Target, an Hpt domain-containing protein from Treponema sp.: MEEILDIQWGLNLADNDEQLYRTLLEFYLSDNKFDVKELHRLIMISKDEAASYIHRVKGASRQIGAKAASSQGQLIEDILREKATGNLAPLINVFCGIYEKTLKAVNAYLGTEEN

Starting nanobody, numbered sequentially along its chain: EVQLVESGGGLVQAGGSLRLFCAASGFTGPVEYNAWLRQAPGKRREWVALISGKGSKYYADSVKDRFTISRDNAKNTVSLQMNSLKPEDTAIYFCARREKGRPRLWGQGTQVTVSS

A model of the two together, with the target as the first chain:
């Protein structure tokens, strides 16, 4: 139900500064990447570090209007912080699918203009 | 030649403060943005703070309300005030600058270490 990328909401958070919003999207693609192997590695080491990792990805997602990734990241974080119970494997698989769709939406928006 | 040089890093106890500086030289074009990023040992680089050419400021959730980015156009510097530092803020901090129509550039980084 959550939007893959709510552009108007993300623009509003960026003070309706189109150039700034596009910069945040570029950072999302290049500097704030989610790597599922890193999440699994951290889970093996420390649930708190894994929770901090997904928290950061969740926050970056929220900042650009990627509401579905932010919501799914929150579910994973809550389990890692023992605020909820559940099976991480299927939730992480769902997150990966959402993340791939988010990347597609971000790239699509970045391709709509500008030079 | 254009360069960005970070300074102000160091060792600080948890709860303390540091101010990082990024000095720019050789730039002549209009700025699209300045930014700070960081990379902790064994982790991917992450965005920390950004100031647009118009002066709008944006922060990663993990540092919001603790860090403040500022730009001094007269001195050609960008700074990052870091308050209430935590061990998880330990990282190499890089400043970055983008001018319209040019690739993003960044410096070599400055180490910040927060001890518990």
């Amino acid at each position: 139900m959550e939007e893959i990328l709510d552009i108007q909401w993300g623009l509003n958070l960026a003070d309706n500064d189109e150039q700034l919003y596009r910069t945040l999207l570029e950072f999302y693609l290049s500097d704030n990447k989610f790597d599922v192997k890193e999440l699994h590695r951290l889970i093996m080491i420390s649930k708190d570090e894994a929770a901090s990792y997904i928290h950061r990805v969740k926050g970056a997602s929220r900042q650009i209007g990627a509401k579905a990734a932010s919501s799914q990241g929150q579910l994973i974080e809550d389990i890692l912080r023992e605020k909820a119970t559940g099976n991480l494997a299927p939730l992480i698989n769902v997150f990966c699918g959402i993340y791939e769709k988010t990347l597609k939406a971000v790239n699509a928006y970045l391709g709509t203009e500008e030079n | 030649e254009v360069q960005l040089v970070e300074s102000g890093g160091g060792l600080v106890q948890a709860g303390g403060s540091l101010r990082l500086f990024c000095a720019a030289s050789g730039f002549t074009g209009p700025v699209e943005y300045n930014a700070w990023l960081r990379q902790a040992p064994g982790k991917r680089r992450e965005w920390v703070a950004l100031i647009s050419g118009k002066g709008s400021k944006y922060y990663a959730d993990s540092v919001k309300d603790r860090f403040t980015i500022s730009r001094d156009n007269a001195k050609n510097t960008v700074s990052l005030q870091m308050n209430s530092l935590k061990p998880e803020d330990t990282a190499i901090y890089f400043c970055a600058r983008r001018e319209k129509g040019r690739p993003r550039l960044w410096g070599q980084g400055t180490q910040v270490t927060v001890s518990s």

All structures and binding outcomes here are computer predictions, and none has been measured.

## Step 1: Position 98

Problem: The starting nanobody, our first reference, cannot be placed reliably on the target, so its contacts are unknown. What happens with R to I at position 98, in CDR3?

Solution: The variant ranks lower and is dropped. Its placement is also uncertain, leaving no contacts to explain the result.

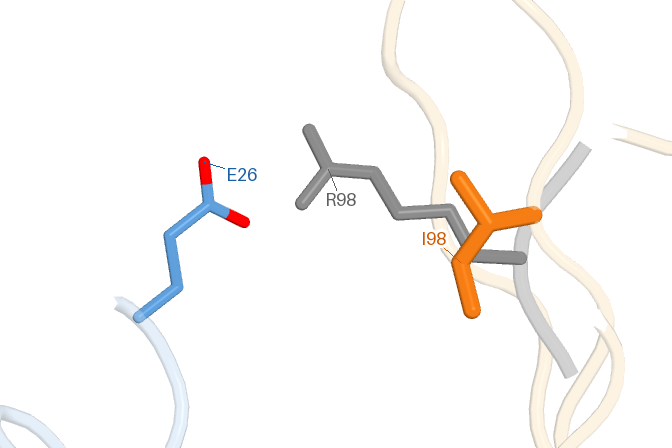
R98I near target E26, with the old side chain in gray, the new one in orange and target residues in blue. Dashes in these pictures mark polar contacts in a single prediction; the description keeps to bonds found in a majority of the models.

## Step 2: Position 58

Problem: Binder Y58, in CDR2, likewise has no dependable contacts. How does Y to R at position 58 fare?

Solution: Predicted affinity increases, and this becomes the reference. The nanobody now settles into place, with R58 lying against target L13 and L20 and hydrogen bonding to Q63 and the L13 backbone. Arginine's long, partly greasy stem and polar tip probably suit this mixed surface.

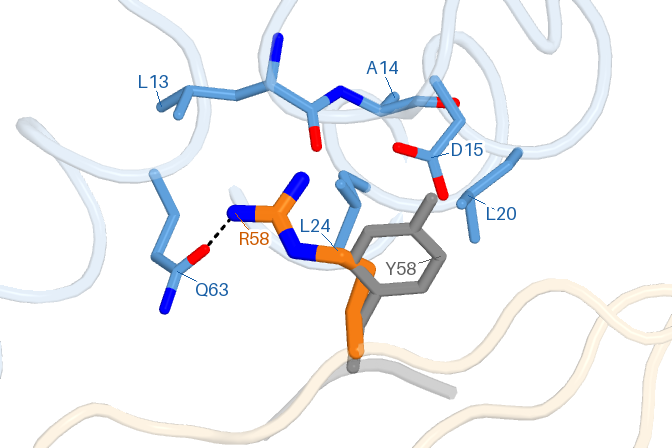
Y58R with target L13, L20 and Q63.

## Step 3: Position 33

Problem: In CDR1, binder Y33 rests on target T23 and F27. What does Y to V at position 33 do?

Solution: It is predicted to strengthen binding greatly and joins the reference. V33 touches target Q19 and T23. Binder L37 moves from target D31 to F27, and binder R104 gains a salt bridge to E26, while binder R44 and E46 lose theirs to target D35 and R56. Removing the bulky ring may let the nanobody seat better around F27.

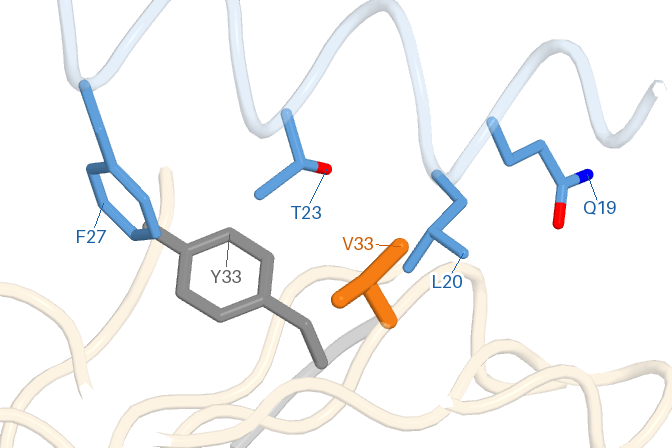
Y33V with target Q19, T23 and F27.

## Step 4: Positions 56 and 58

Problem: In CDR2, S56 hydrogen bonds to target D15 and D17, while R58 touches L13 and L20 and bonds to Q63. What follows from S to M at position 56 with R to N at position 58?

Solution: The variant ranks far lower, and its placement becomes uncertain. Methionine lacks serine's hydroxyl and asparagine lacks arginine's reach, so either could be responsible.

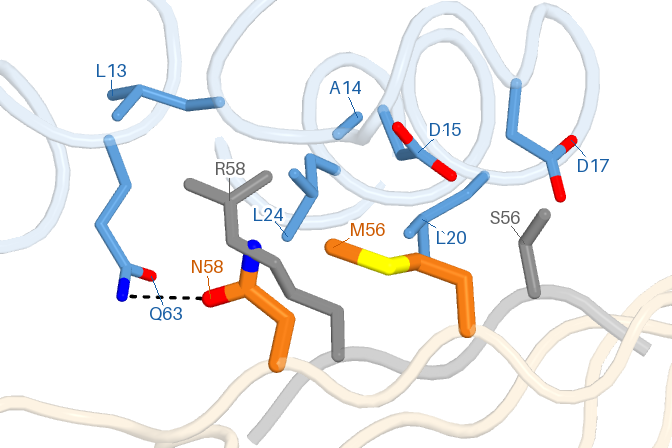
S56M and R58N with target L13, D15, D17, L20 and Q63.

## Step 5: Positions 54 and 104

Problem: K54 in CDR2 grazes target D17, and R104 in CDR3 pairs with E26 and leans on F27. How do K to P at position 54 and R to W at position 104 fare together?

Solution: Predicted affinity decreases, so neither stays. P54 still grazes D17, and W104 touches T23 and F27 but cannot form the salt bridge. Binder V33, A35 and S56 also lose contacts. The missing charge may matter, though proline could also disturb its loop.

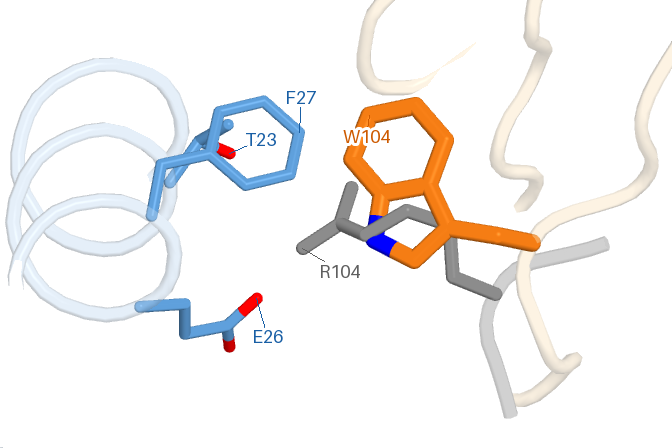
R104W with target T23, E26 and F27.

## Step 6: Position 104

Problem: Binder R104 engages both E26 and F27 on the target. What about R to T at position 104 alone?

Solution: This is expected to be a weaker binder, and R104 stays. T104 makes no lasting target contact, and binder E32 comes near the similarly charged target E114. Threonine seems too short to replace either of arginine's interactions.

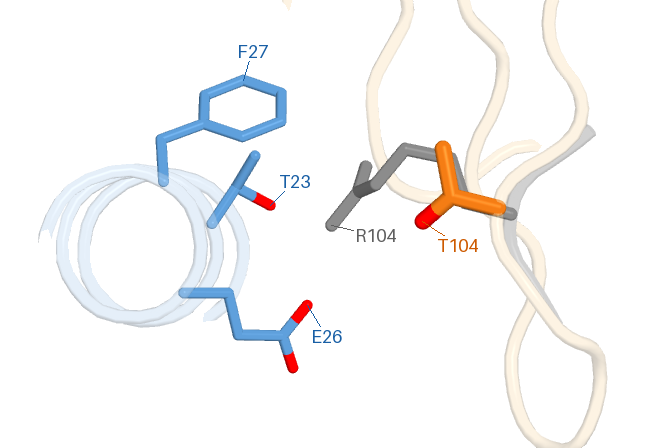
R104T with target E26 and F27.

## Step 7: Positions 50 and 104

Problem: L50 in CDR2 sits among target L20, T23, L24 and F27, while binder R104 meets E26 and F27. What comes of L to Y at position 50 with R to K at position 104?

Solution: The pair is predicted to be very damaging, and no reliable binding arrangement emerges. Lysine keeps the positive charge, which makes crowding by tyrosine the likelier cause, though the two are not separated here.

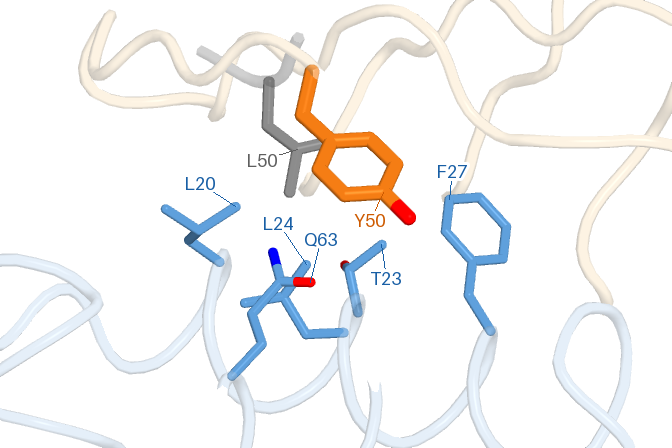
L50Y with target L20, T23, L24 and F27.

## Step 8: Positions 32 and 52

Problem: E32 in CDR1 touches target Q19, and S52 in CDR2 hydrogen bonds to D17. What is the effect of E to D at position 32 with S to D at position 52?

Solution: Predicted affinity falls steeply, and the nanobody loses its defined position. Repulsion between binder D52 and target D17 is plausible, but the shorter side chain at 32 may contribute.

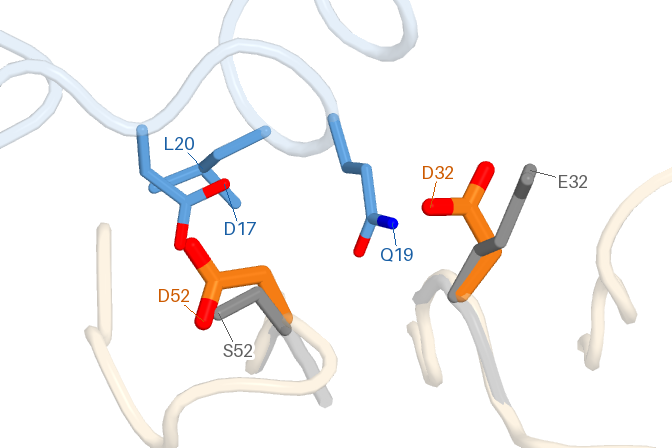
E32D and S52D, laid onto the reference pose, with target D17, Q19 and L20.

## Step 9: Position 98

Problem: In the current reference, binder R98 forms a salt bridge with target E26. How does R to Y at position 98 compare?

Solution: It ranks much lower and is set aside. Y98 lies against target F27, while binder R104 loses that contact and binder S56 lets go of D17. The ring may compete for space and shift the wider interface.

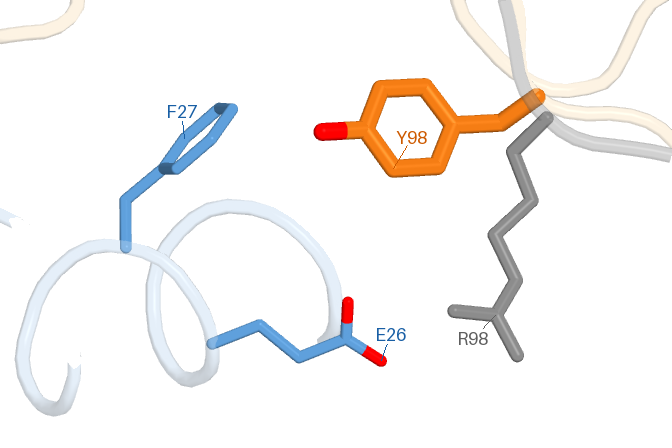
R98Y with target E26 and F27.

## Step 10: Position 50

Problem: Binder L50 contacts target L20, T23, L24 and F27. What does L to A at position 50 do?

Solution: The mutation is predicted to weaken binding, so leucine remains. A50 only brushes L20, probably leaving a gap over this hydrophobic patch. New hydrogen bonds from binder Y59 to target Q63 and binder R104 to target S30 apparently do not compensate.

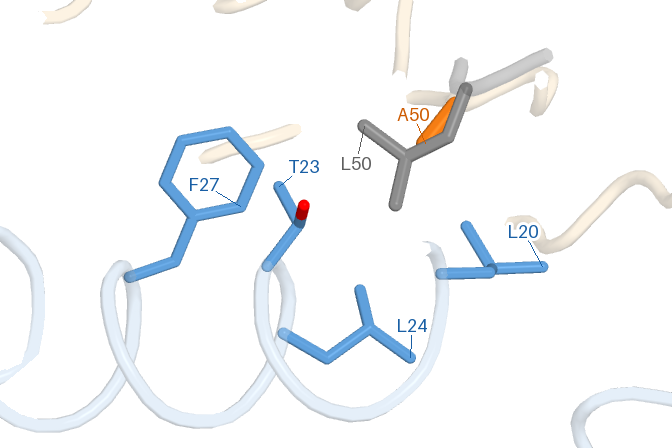
L50A with target L20, T23, L24 and F27.

## Step 11: Position 98

Problem: Binder R98 pairs with target E26. What happens with R to N at position 98?

Solution: The change is predicted to be tolerated, ranking about level, and the reference keeps R98. N98 hydrogen bonds to target T23, while binder E46 and Y59 gain polar contacts with target R56 and Q63. The salt bridge at 98 thus looks replaceable, suggesting that tyrosine's problem in step 9 went beyond lost charge.

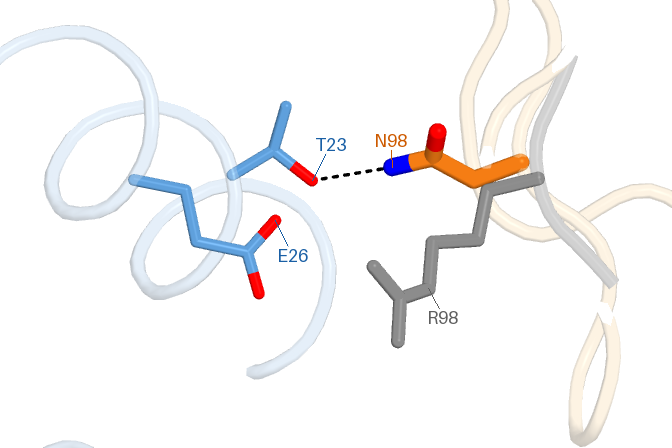
R98N with target T23 and E26.

## Step 12: Positions 35 and 58

Problem: A35 in CDR1 touches target F27, and binder R58 contacts L13, L20 and Q63. How do A to Q at position 35 and R to A at position 58 fare?

Solution: This is expected to be a much weaker binder and is discarded. Q35 only skims T23 and F27, and A58 retains just L20. Binder V33 loses target Q19, and binder R104 loses its salt bridge. Crowding at 35, lost coverage at 58, or both could explain it.

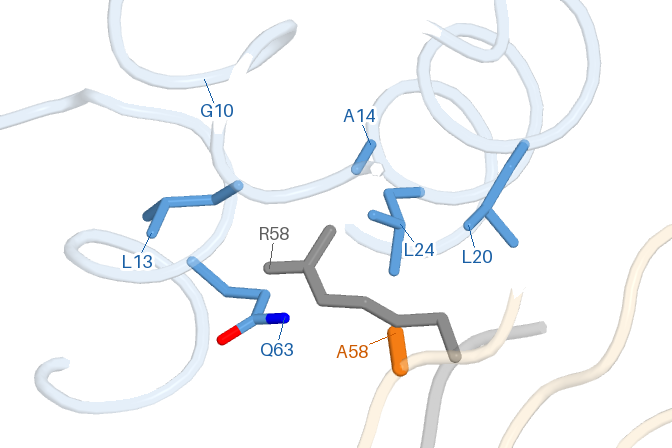
R58A with target L13, L20 and Q63.

## Step 13: Positions 50 and 59

Problem: Binder L50 covers the patch around target L20 and L24, while Y59 in CDR2 has only slight contact with Q63. What follows from L to W at position 50 with Y to Q at position 59?

Solution: The variant ranks far below the reference and has no trustworthy placement. Tryptophan may be too large for the patch, although an effect of Q59 cannot be excluded.

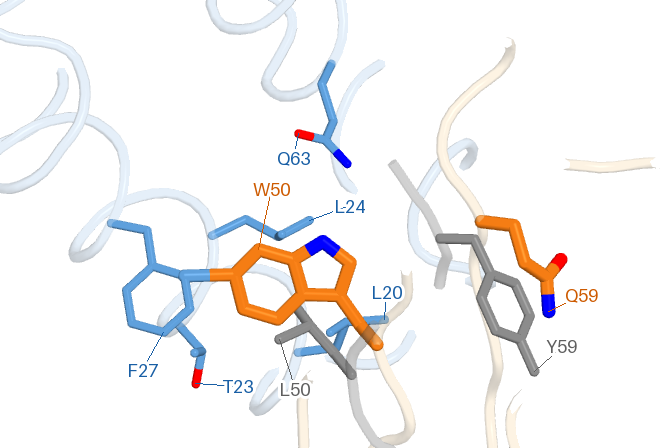
L50W and Y59Q with target L20, L24, F27 and Q63.

## Step 14: Position 56

Problem: Binder S56 hydrogen bonds to D15 and D17 in a target loop. What about S to F at position 56?

Solution: Predicted affinity decreases sharply, and serine stays. F56 touches both aspartates but hydrogen bonds to neither. Covering charged groups with a nonpolar ring is probably costly, and the methionine in step 4 may have had the same drawback.

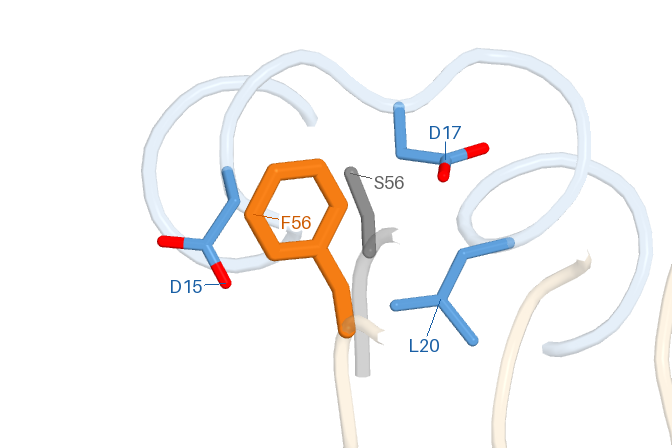
S56F with target D15 and D17.

## Step 15: Positions 50 and 52

Problem: Binder L50 rests on target L20, T23, L24 and F27, and binder S52 bonds to D17. What comes of L to F at position 50 with S to R at position 52?

Solution: The combination is predicted to weaken binding severely, leaving the nanobody's position unresolved. Arginine would complement D17 in charge, but both replacements add bulk, and either may fail to fit.

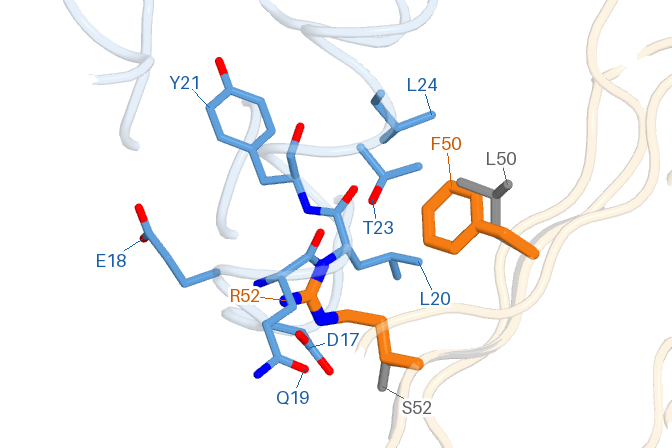
L50F and S52R, laid onto the reference pose, with target D17, L20, T23 and L24.

## Step 16: Positions 32 and 58

Problem: Binder E32 touches target Q19, and binder R58 contacts L13, L20 and Q63. How do E to R at position 32 and R to L at position 58 compare?

Solution: Together they are predicted to be advantageous, and both enter the reference. R32 hydrogen bonds to target Q19 and the N115 backbone, while L58 nestles against A14 and L24. Binder V33 and S52 gain contact with L20, and binder L50 loses F27. The gain may come from better hydrophobic packing, from removing a negative charge near target E114, or from both.

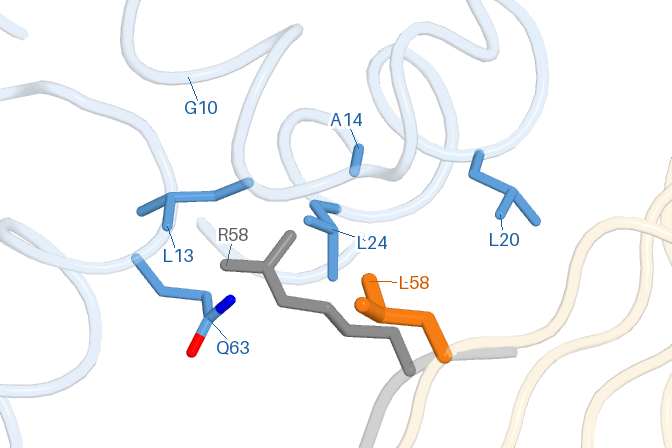
R58L with target L13, A14, L20, L24 and Q63.

## Step 17: Positions 50 and 52

Problem: Binder L50 now touches target L20, T23 and L24, and binder S52 bonds to D17 and touches L20. What is the effect of L to I at position 50 with S to M at position 52?

Solution: The variant ranks far lower and is not kept. I50 contacts L20 and F27, and M52 contacts Q19 and L20 without the D17 bond. Binder S56 also loses its bond to D15. Disruption of this polar network is a likely cause, though isoleucine's different branching may matter too.

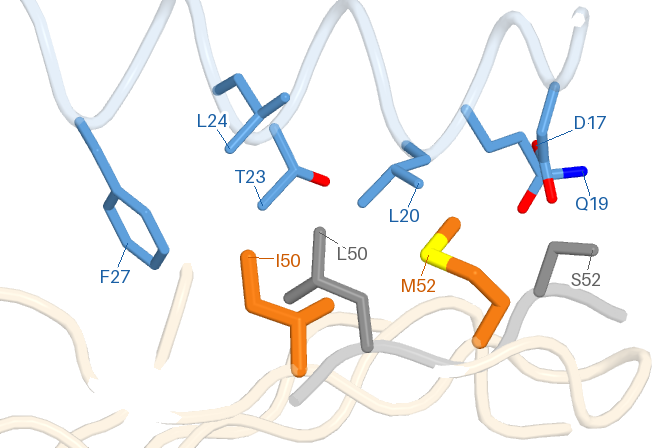
L50I and S52M with target D17, Q19, L20, T23, L24 and F27.

## Step 18: Position 32

Problem: Binder R32 lies against target Q19 and hydrogen bonds to it and to the N115 backbone. What does R to Y at position 32 do?

Solution: Predicted affinity is essentially unchanged, and R32 stays. Y32 keeps the contact with Q19 but neither hydrogen bond, so those bonds appear dispensable.

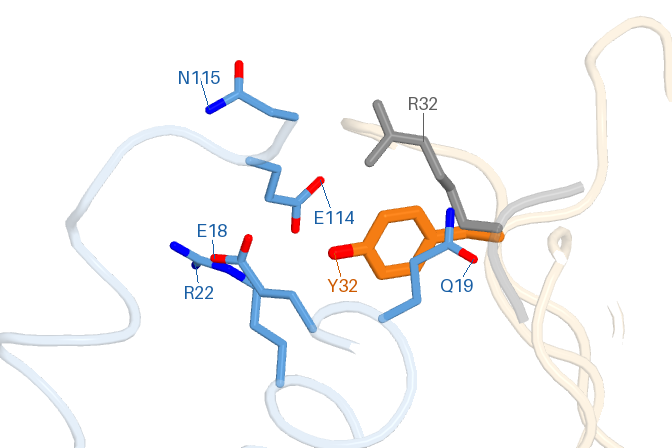
R32Y with target Q19 and N115.

## The final design

The best design is the reference from step 16: EVQLVESGGGLVQAGGSLRLFCAASGFTGPVRVNAWLRQAPGKRREWVALISGKGSKLYADSVKDRFTISRDNAKNTVSLQMNSLKPEDTAIYFCARREKGRPRLWGQGTQVTVSS

It differs from the start by E to R at position 32, Y to V at position 33 and Y to L at position 58. It ranks far higher and has a confidently predicted interface.

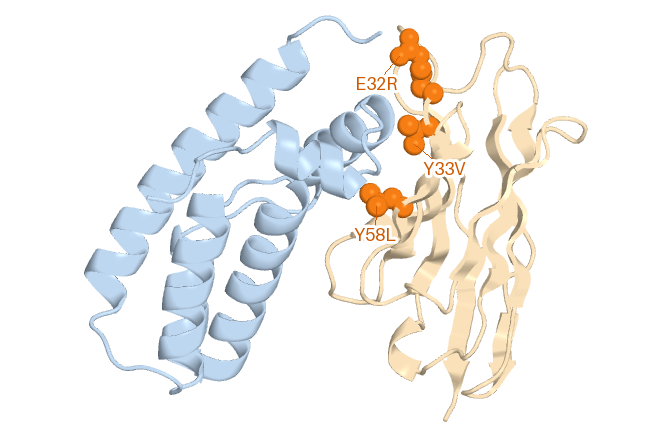
The final complex, with the target in pale blue, the binder in pale orange and side chains that differ from the start as orange spheres.

## What this target wants

The predictions favor modestly sized hydrophobic side chains over the target's helical patch of A14, L20, T23, L24 and F27. Binder V33, L50 and L58 supply these, while A35 and framework residues L37, W47 and W106 surround target F27. Valine is strongly preferred to tyrosine at 33. At 50, alanine seems too small, and every aromatic variant fares badly, though always alongside another mutation. Position 58 accommodates arginine or leucine, both long enough to cover nearby target leucines.

At the edges, the predictions favor polar partners for acidic target residues: small serines at binder 52 and 56 for D15 and D17, and arginine at 104 for E26. Binder R45 adds a salt bridge to target D31 but was never varied. There is more freedom at 32, which takes arginine or tyrosine, and at 98, which takes arginine or asparagine.

The changes to avoid are a large nonpolar side chain at 56, tyrosine or isoleucine at 98, shortening 104 to threonine and, on the evidence of paired mutations, extra bulk or negative charge at 52.